The target is complement C1q tumor necrosis factor-related protein 6-like, from the oyster genus Saccostrea, and the sequence used may represent a single domain.

Target sequence: MAGPSSYMKVVIGTLIFDNVLINKGGAYNGKTGIFTAPVSGSYFFVVTIGLPTPSAAKGSNYVRIHIMKNGKISSYLFIGTEGLWVKRSENTILELSKGDRVNLYMRTIGSGFSVIAGKSKYPGATYHSHFSGFLIN

Its binding site is a face of beta strands and neighbouring loops, approached by a minibinder of 76 residues.

Starting binder: SEAEIERIRQKMDRIMREIAAFHGPYMTEEELDRTFSELIAAVAYLAGRRGLDEARVKAIGEAIKREVLREWRAAQ

In silico complex, binder last:
Amino acid sequence: MAGPSSYMKVVIGTLIFDNVLINKGGAYNGKTGIFTAPVSGSYFFVVTIGLPTPSAAKGSNYVRIHIMKNGKISSYLFIGTEGLWVKRSENTILELSKGDRVNLYMRTIGSGFSVIAGKSKYPGATYHSHFSGFLIN
Amino acid sequence: SEAEIERIRQKMDRIMREIAAFHGPYMTEEELDRTFSELIAAVAYLAGRRGLDEARVKAIGEAIKREVLREWRAAQ
């Protein structure tokens, strides 16, 4: 379980969720954004991405985030909004060998977005965006 | 075996509660329900491949889902 500790500037590339909340087996590296499978098995991944209201609600109000396995696209999130705060979740199941790498990769950034939502400012809140992986076998 | 099924129940309970706590506040009920249903289906399928009763694992997962969703609703 990891999420950004503050609102995170969006750029093309690997999303790095620097706050590692739960990290059994040391699988997620909060400095690289890479989940490395500690054992072979079936893994259930959950991704939640929060996007604040776009600063310019024009044209491209979407992002595309790929879920990568060993540098290859496995699944993706496509998140669009009509000018309001939006959150999307996606889950996927990956069969991994020990040492396989999984990461989130920002592929397309709509012109109205500059950040991904991090830790909520509201009392008792959790992180707006999360990346979790669970061994399920 | 009964012990193996209990380990699976505990794992599903832990995972669903962790998802509800960290992802759930930003999901609709439909999204959370779907996420849990997909988890249950995957776990039950894998259990069936090991010779365990797939339908029983699904029923256990559905019972956990109902409880977790009830608690999640109350916390909203």

The binder's first helix lies over target Val46, His130 and Phe134, a connecting loop reaches target Lys87 and His128, and the second helix covers target Phe44, Ile93 and Ile136. All structures and binding effects described here are computed predictions that no experiment has tested. Each variant is built on the current lead, the best design so far, and compared with it.

What happens when Ile19, in the binder's first helix, is changed to His? The modelled interface deteriorates. Ile19 rests against target Val46 and Phe134, whereas the variant cannot be placed on the target with confidence. A polar ring probably suits this hydrophobic patch poorly, though there are no reliable new contacts to confirm it.

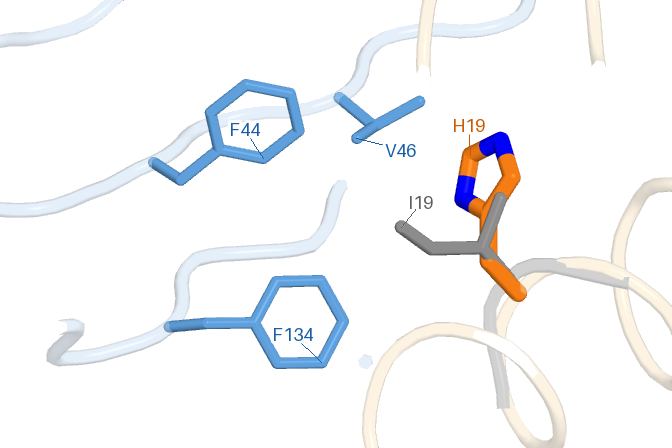
Ile19 to His, laid onto the earlier design's pose near Phe44, Val46 and Phe134, with the old side chain gray, the new one orange and target residues blue. Dashes in these pictures mark polar contacts in a single prediction; the discussion ignores those that don't recur across predictions.

How does binder Leu39 to Thr fare in the second helix? Here the modelled interface worsens. Leu39 lies against target Phe44, and with Thr the binder's position becomes uncertain. The shorter, more polar side chain may cover the aromatic ring inadequately.

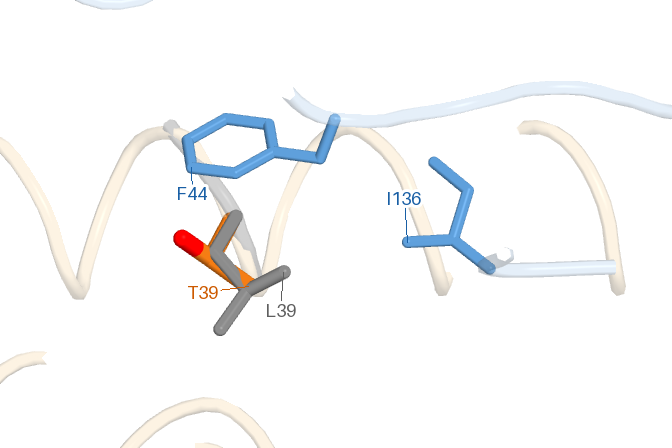
Leu39 to Thr beside target Phe44 and Ile136.

What about the adjacent binder position, Glu38 to His? The modelled interface improves, and this variant becomes the current lead. Glu38 offers a hydrogen bond to target Asn91. His keeps that bond and also leans on target Phe44 and Ile93, while binder Ile19 gains contact with Phe44. A ring that both hydrogen-bonds and covers nonpolar surface seems well matched to this mixed patch.

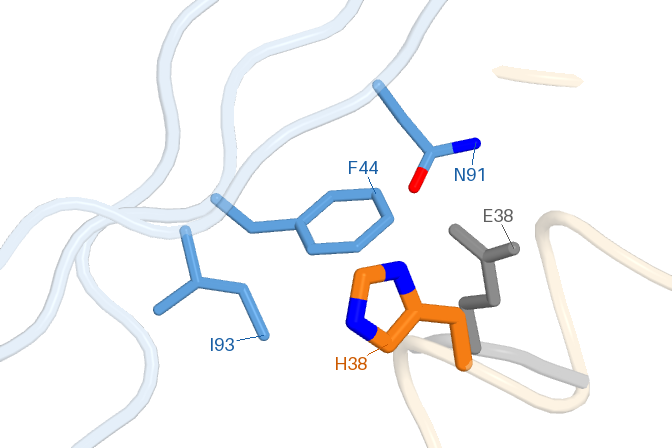
Glu38 to His among target Phe44, Asn91 and Ile93.

What does binder Glu18 to Val do in the first helix? The modelled interface is essentially unchanged, so the lead stays. Glu18 forms a salt bridge with target Lys24 and touches Phe134. Val gives up the bridge, keeps Phe134 and adds target Ile22, so the loss and gain may cancel.

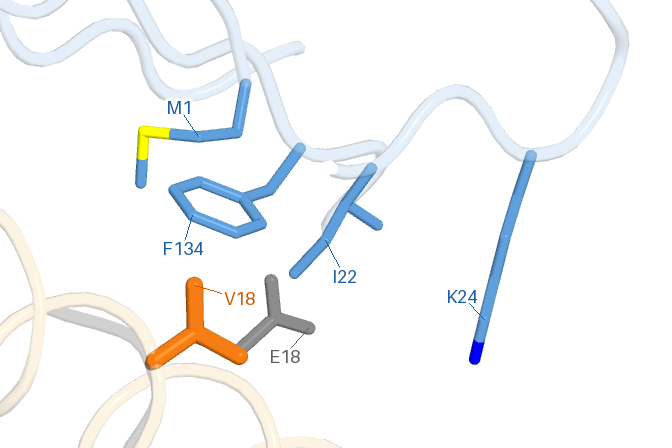
Glu18 to Val near target Ile22, Lys24 and Phe134.

How does the first helix respond to binder Ile15 to Phe? The substitution degrades the modelled interface. Ile15 touches target Phe134, and the larger ring extends to Leu135 and Ile136. However, binder Lys11 loses target Ile136 and binder Ile19 loses target Phe44, suggesting that the bulk displaces its neighbours.

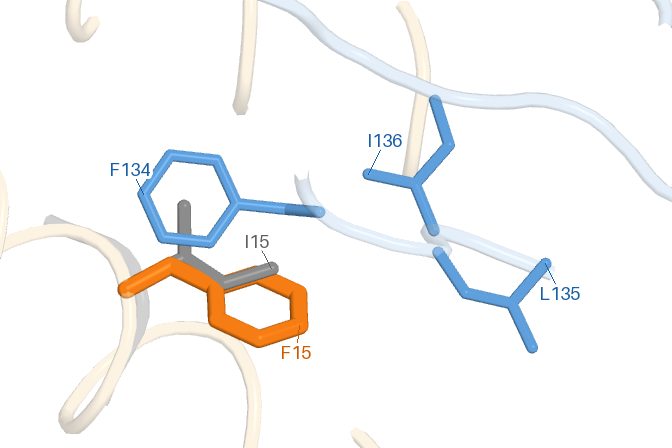
Ile15 to Phe beside target Phe134, Leu135 and Ile136.

And binder Ile15 to Leu? The modelled interface again deteriorates. Leu still meets target Phe134, but binder His23, His38 and Val43 lose target Val47, Ile93 and Ile136 respectively, although binder Ala42 regains Ile93. Since Leu and Ile are the same size, branching may matter for seating the binder.

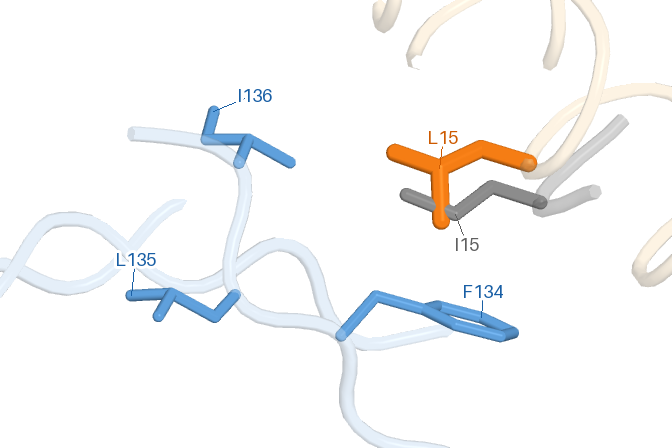
Ile15 to Leu beside target Phe134, Leu135 and Ile136.

What follows from binder Ile15 to Asp? This too gives a poorer modelled interface. Asp remains against target Phe134, where a charge is probably unwelcome. Binder Lys11 also leaves target Ile136 and shifts its hydrogen bond from the backbone of Asn137 to that of Leu135. Together, the substitutions here suggest a need for both the shape and the hydrophobicity of Ile.

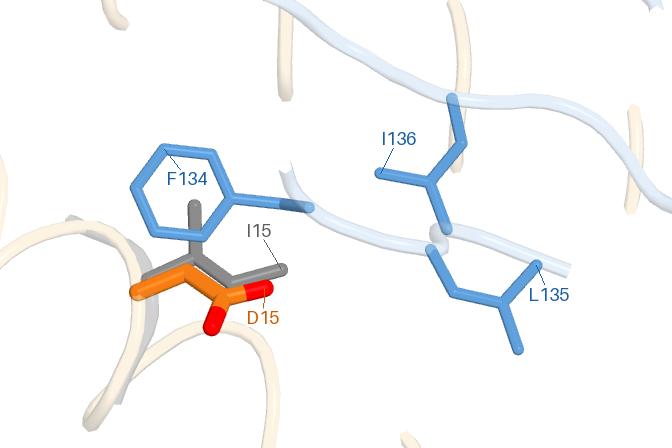
Ile15 to Asp beside target Phe134, Leu135 and Ile136.

What is the effect of binder Glu18 to Gln? The modelled interface holds about level, and the substitution is not kept. Like Val, Gln touches target Ile22 and Phe134 without the salt bridge to Lys24, so that charge pair appears dispensable.

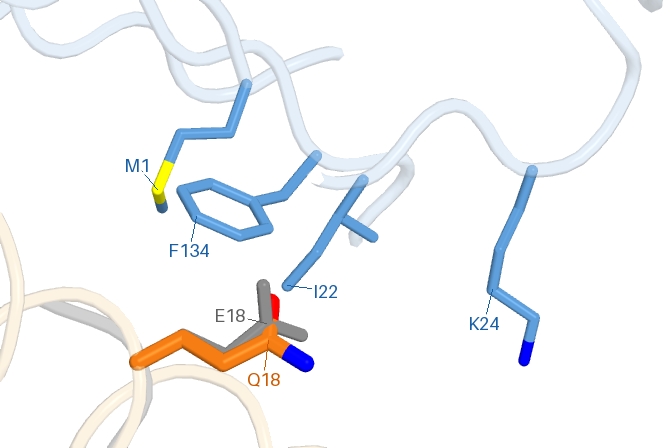
Glu18 to Gln near target Ile22, Lys24 and Phe134.

How does binder Leu46 to His play out, farther along the second helix? It makes little difference to the modelled interface, and Leu stays. Leu46 touches target Ile136 and Asn137. His retains Asn137 and trades Ile136 for contact and a hydrogen bond with target Ser42, apparently an even exchange.

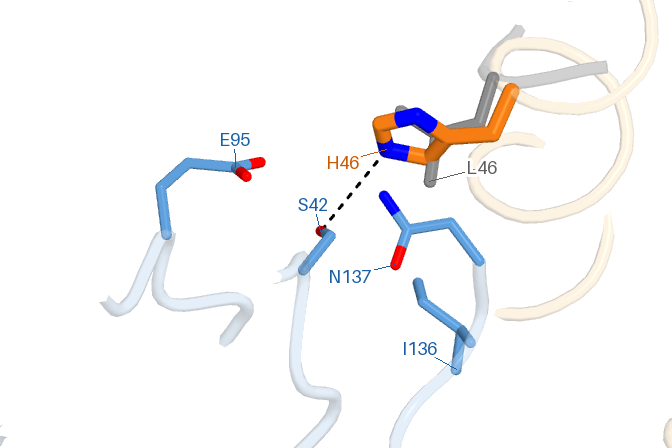
Leu46 to His near target Ser42, Ile136 and Asn137.

What if binder Leu39 is changed to Tyr? The modelled interface deteriorates. Tyr still touches target Phe44, and binder Lys11 slips off target Ile136 while gaining a bond to the Leu135 backbone. These shifts do not clearly explain the result, but with the Thr variant it suggests a preference for a medium-sized hydrophobic side chain.

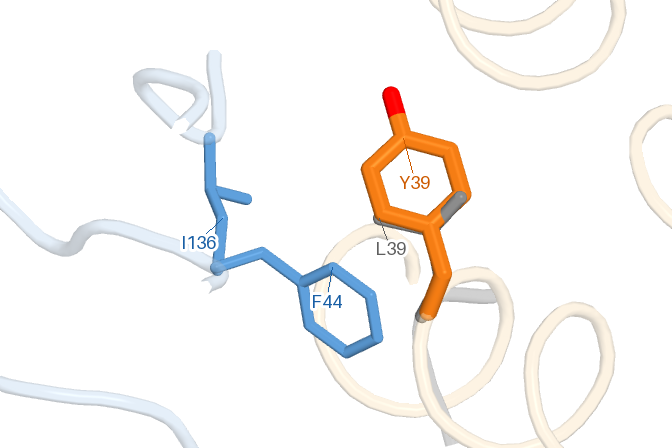
Leu39 to Tyr beside target Phe44 and Ile136.

What comes of combining binder Ile15 to Phe, Tyr26 to His and Leu39 to Phe? Together they worsen the modelled interface. Both Phe rings add contact with target Ile136, while binder Lys11 loses it, along with its bond to Asn137. In the loop, His26 hydrogen-bonds to target Lys87 but gives up Tyr's contacts with Thr48, Thr126 and His130. Phe15 is unfavourable alone, so the other substitutions cannot be judged separately.

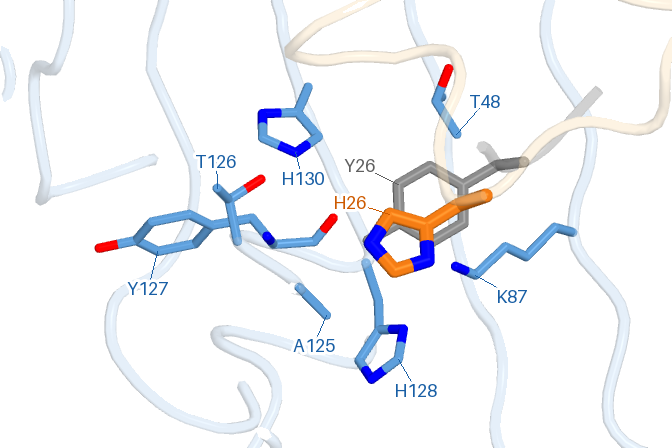
Tyr26 to His near target Thr48, Lys87, Tyr127 and His128.

How does the binder's loop take Tyr26 to Leu? The modelled interface improves, making this the current lead, with His38 retained. Leu keeps the contacts with target Thr48, Lys87, Tyr127 and His128. It loses His130 and the hydrogen bonds to Thr126 and the Tyr127 backbone, while its own backbone bonds to Lys87. A compact hydrophobic side chain may let the loop settle more comfortably.

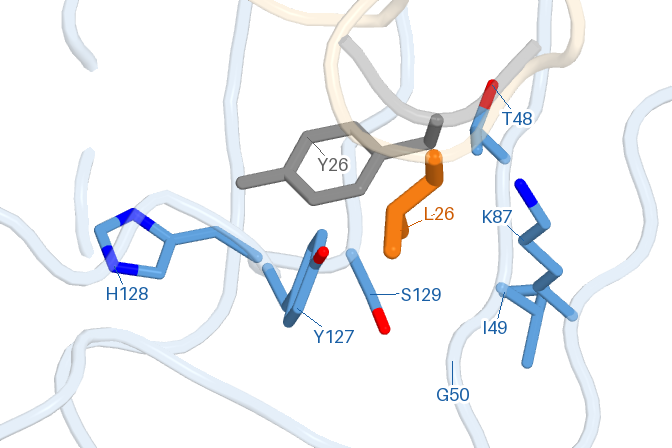
Tyr26 to Leu among target Thr48, Lys87, Tyr127 and His128.

What happens with binder Glu18 to Ala, Phe22 to Tyr and Leu26 to Tyr together? The modelled interface deteriorates. Ala18 loses target Ile22, and Tyr22 no longer packs against target His130, though its backbone bond persists. Tyr26 reaches target Thr126 but loses Thr48 and the backbone bond to Lys87. Undoing Leu26 plausibly contributes, but the individual costs are unresolved.

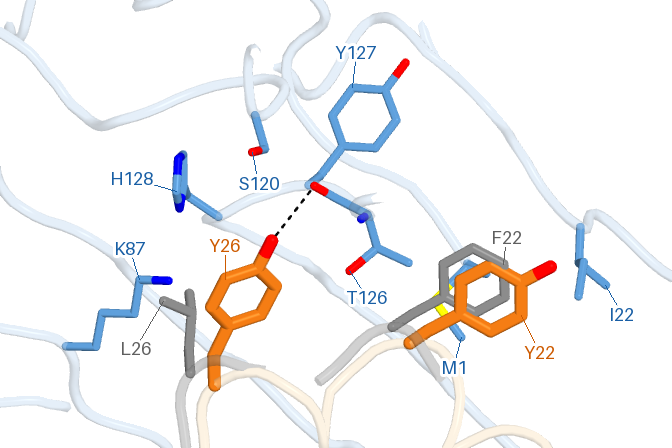
Leu26 to Tyr and Phe22 to Tyr, with target Met1, Ile22, Lys87 and His128.

How do binder Ala21 to Arg, Pro25 to Arg and Leu26 to Tyr fare as a set? The result is a worse modelled interface. Position 21, in the first helix, makes no lasting target contact as either residue. Arg25 hydrogen-bonds to target Thr126, which Pro25 rested against, and Tyr26 touches only Lys87 and His128. Removing proline may loosen the loop, though no variant tests that alone.

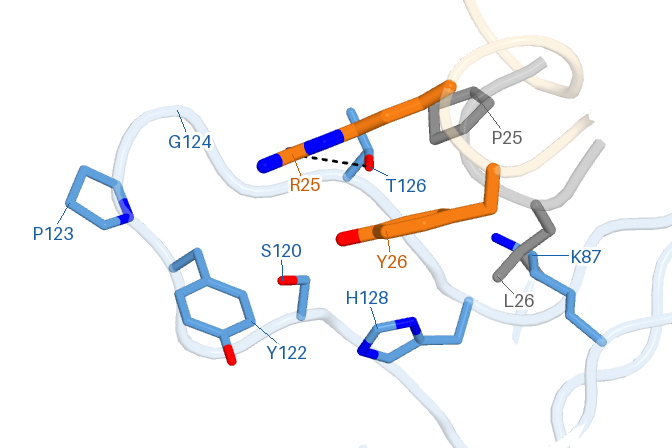
Leu26 to Tyr and Pro25 to Arg, with target Lys87, Thr126 and His128.

What about binder Ile15 to Phe, Glu18 to Arg and Leu26 to Tyr? The modelled interface deteriorates sharply. Phe15 again spreads onto target Leu135 and Ile136, Arg18 keeps Ile22 and Phe134, and Tyr26 swaps the Lys87 bond for bonds to the Thr126 and Tyr127 backbone. The contacts alone do not explain so large a drop. Phe15 and Tyr26 are each disfavoured in earlier comparisons, and Arg18 may add repulsion from target Lys24.

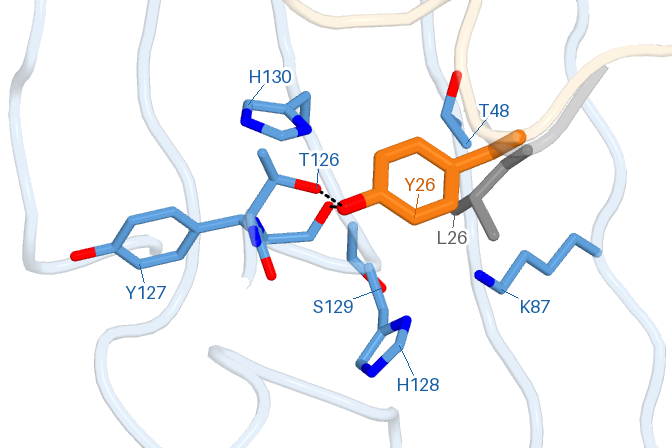
Leu26 to Tyr near target Thr48, Lys87, Thr126 and Tyr127.

What does binder His23 to Ser do in the first helix? It makes the modelled interface far worse. His23 nestles against target Met1, Val46, Val47, Thr48, His130 and Ser132, hydrogen-bonding to Thr48 and Ser132. Ser reaches only His130, and binder Ile19, Phe22 and Leu26 lose interactions too. The imidazole appears to anchor the region by filling space and satisfying the target's hydroxyl groups.

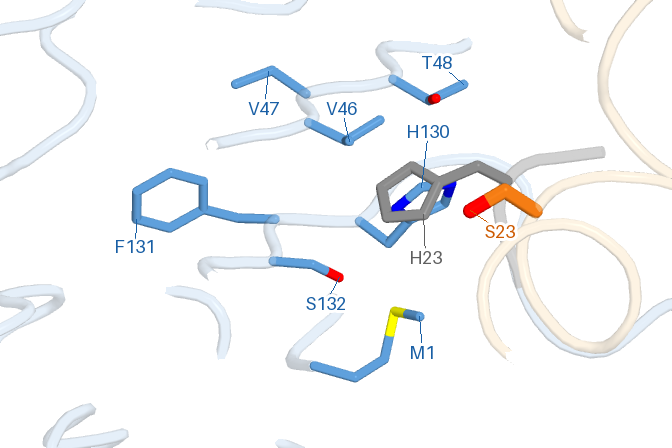
His23 to Ser near target Val46, Thr48, His130 and Ser132.

What results from binder Glu18 to Gln, Phe22 to His and Ala42 to Lys? The modelled interface improves, and the whole set is carried forward. Gln18 keeps target Ile22 and Phe134. His22 retains target Met1 and His130, including the backbone bond, but releases Leu21 and Ile22. In the second helix, Ala42 only grazes target Ile93 and Ile136, whereas Lys lies along both and forms a salt bridge with Glu95. Binder Thr35 also gains a bond to target Asn91. Lys42 is a plausible source of the gain, but no variant isolates it.

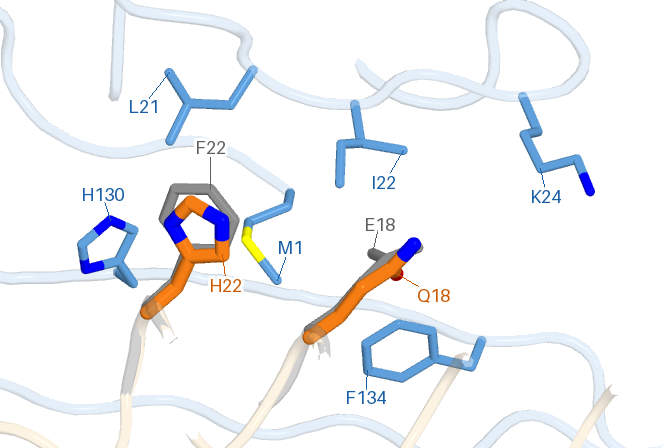
Phe22 to His and Glu18 to Gln, with target Met1, Ile22, His130 and Phe134.

This variant is the best overall, with a confidently predicted interface that is much better than the starting one. It carries Glu18 to Gln, Phe22 to His, Tyr26 to Leu, Glu38 to His and Ala42 to Lys.

Final binder: SEAEIERIRQKMDRIMRQIAAHHGPLMTEEELDRTFSHLIAKVAYLAGRRGLDEARVKAIGEAIKREVLREWRAAQ

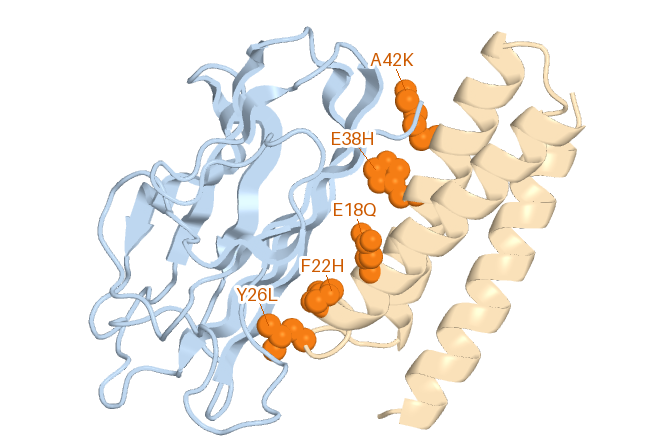
The whole final complex, with the target pale blue, the binder pale orange and side chains that differ from the start as orange spheres.

For this target, the predictions favor a binder with a closely fitted hydrophobic centre: Ile15 and Ile19 against target Phe134, and Ile19 and Leu39 against target Phe44. They favor binder His23 for bonding to target Thr48 and Ser132, His38 for combining packing with a bond to target Asn91, and Leu over Tyr at loop position 26. Binder Lys42 reaching target Glu95 and His22 beside target His130 are supported only as part of a combination. Binder position 18 accepts Glu, Gln or Val, and position 46 accepts Leu or His. The models argue against shrinking His23, putting polar groups in the hydrophobic centre, or changing the size or branching of its side chains, even when a larger residue touches more of the target.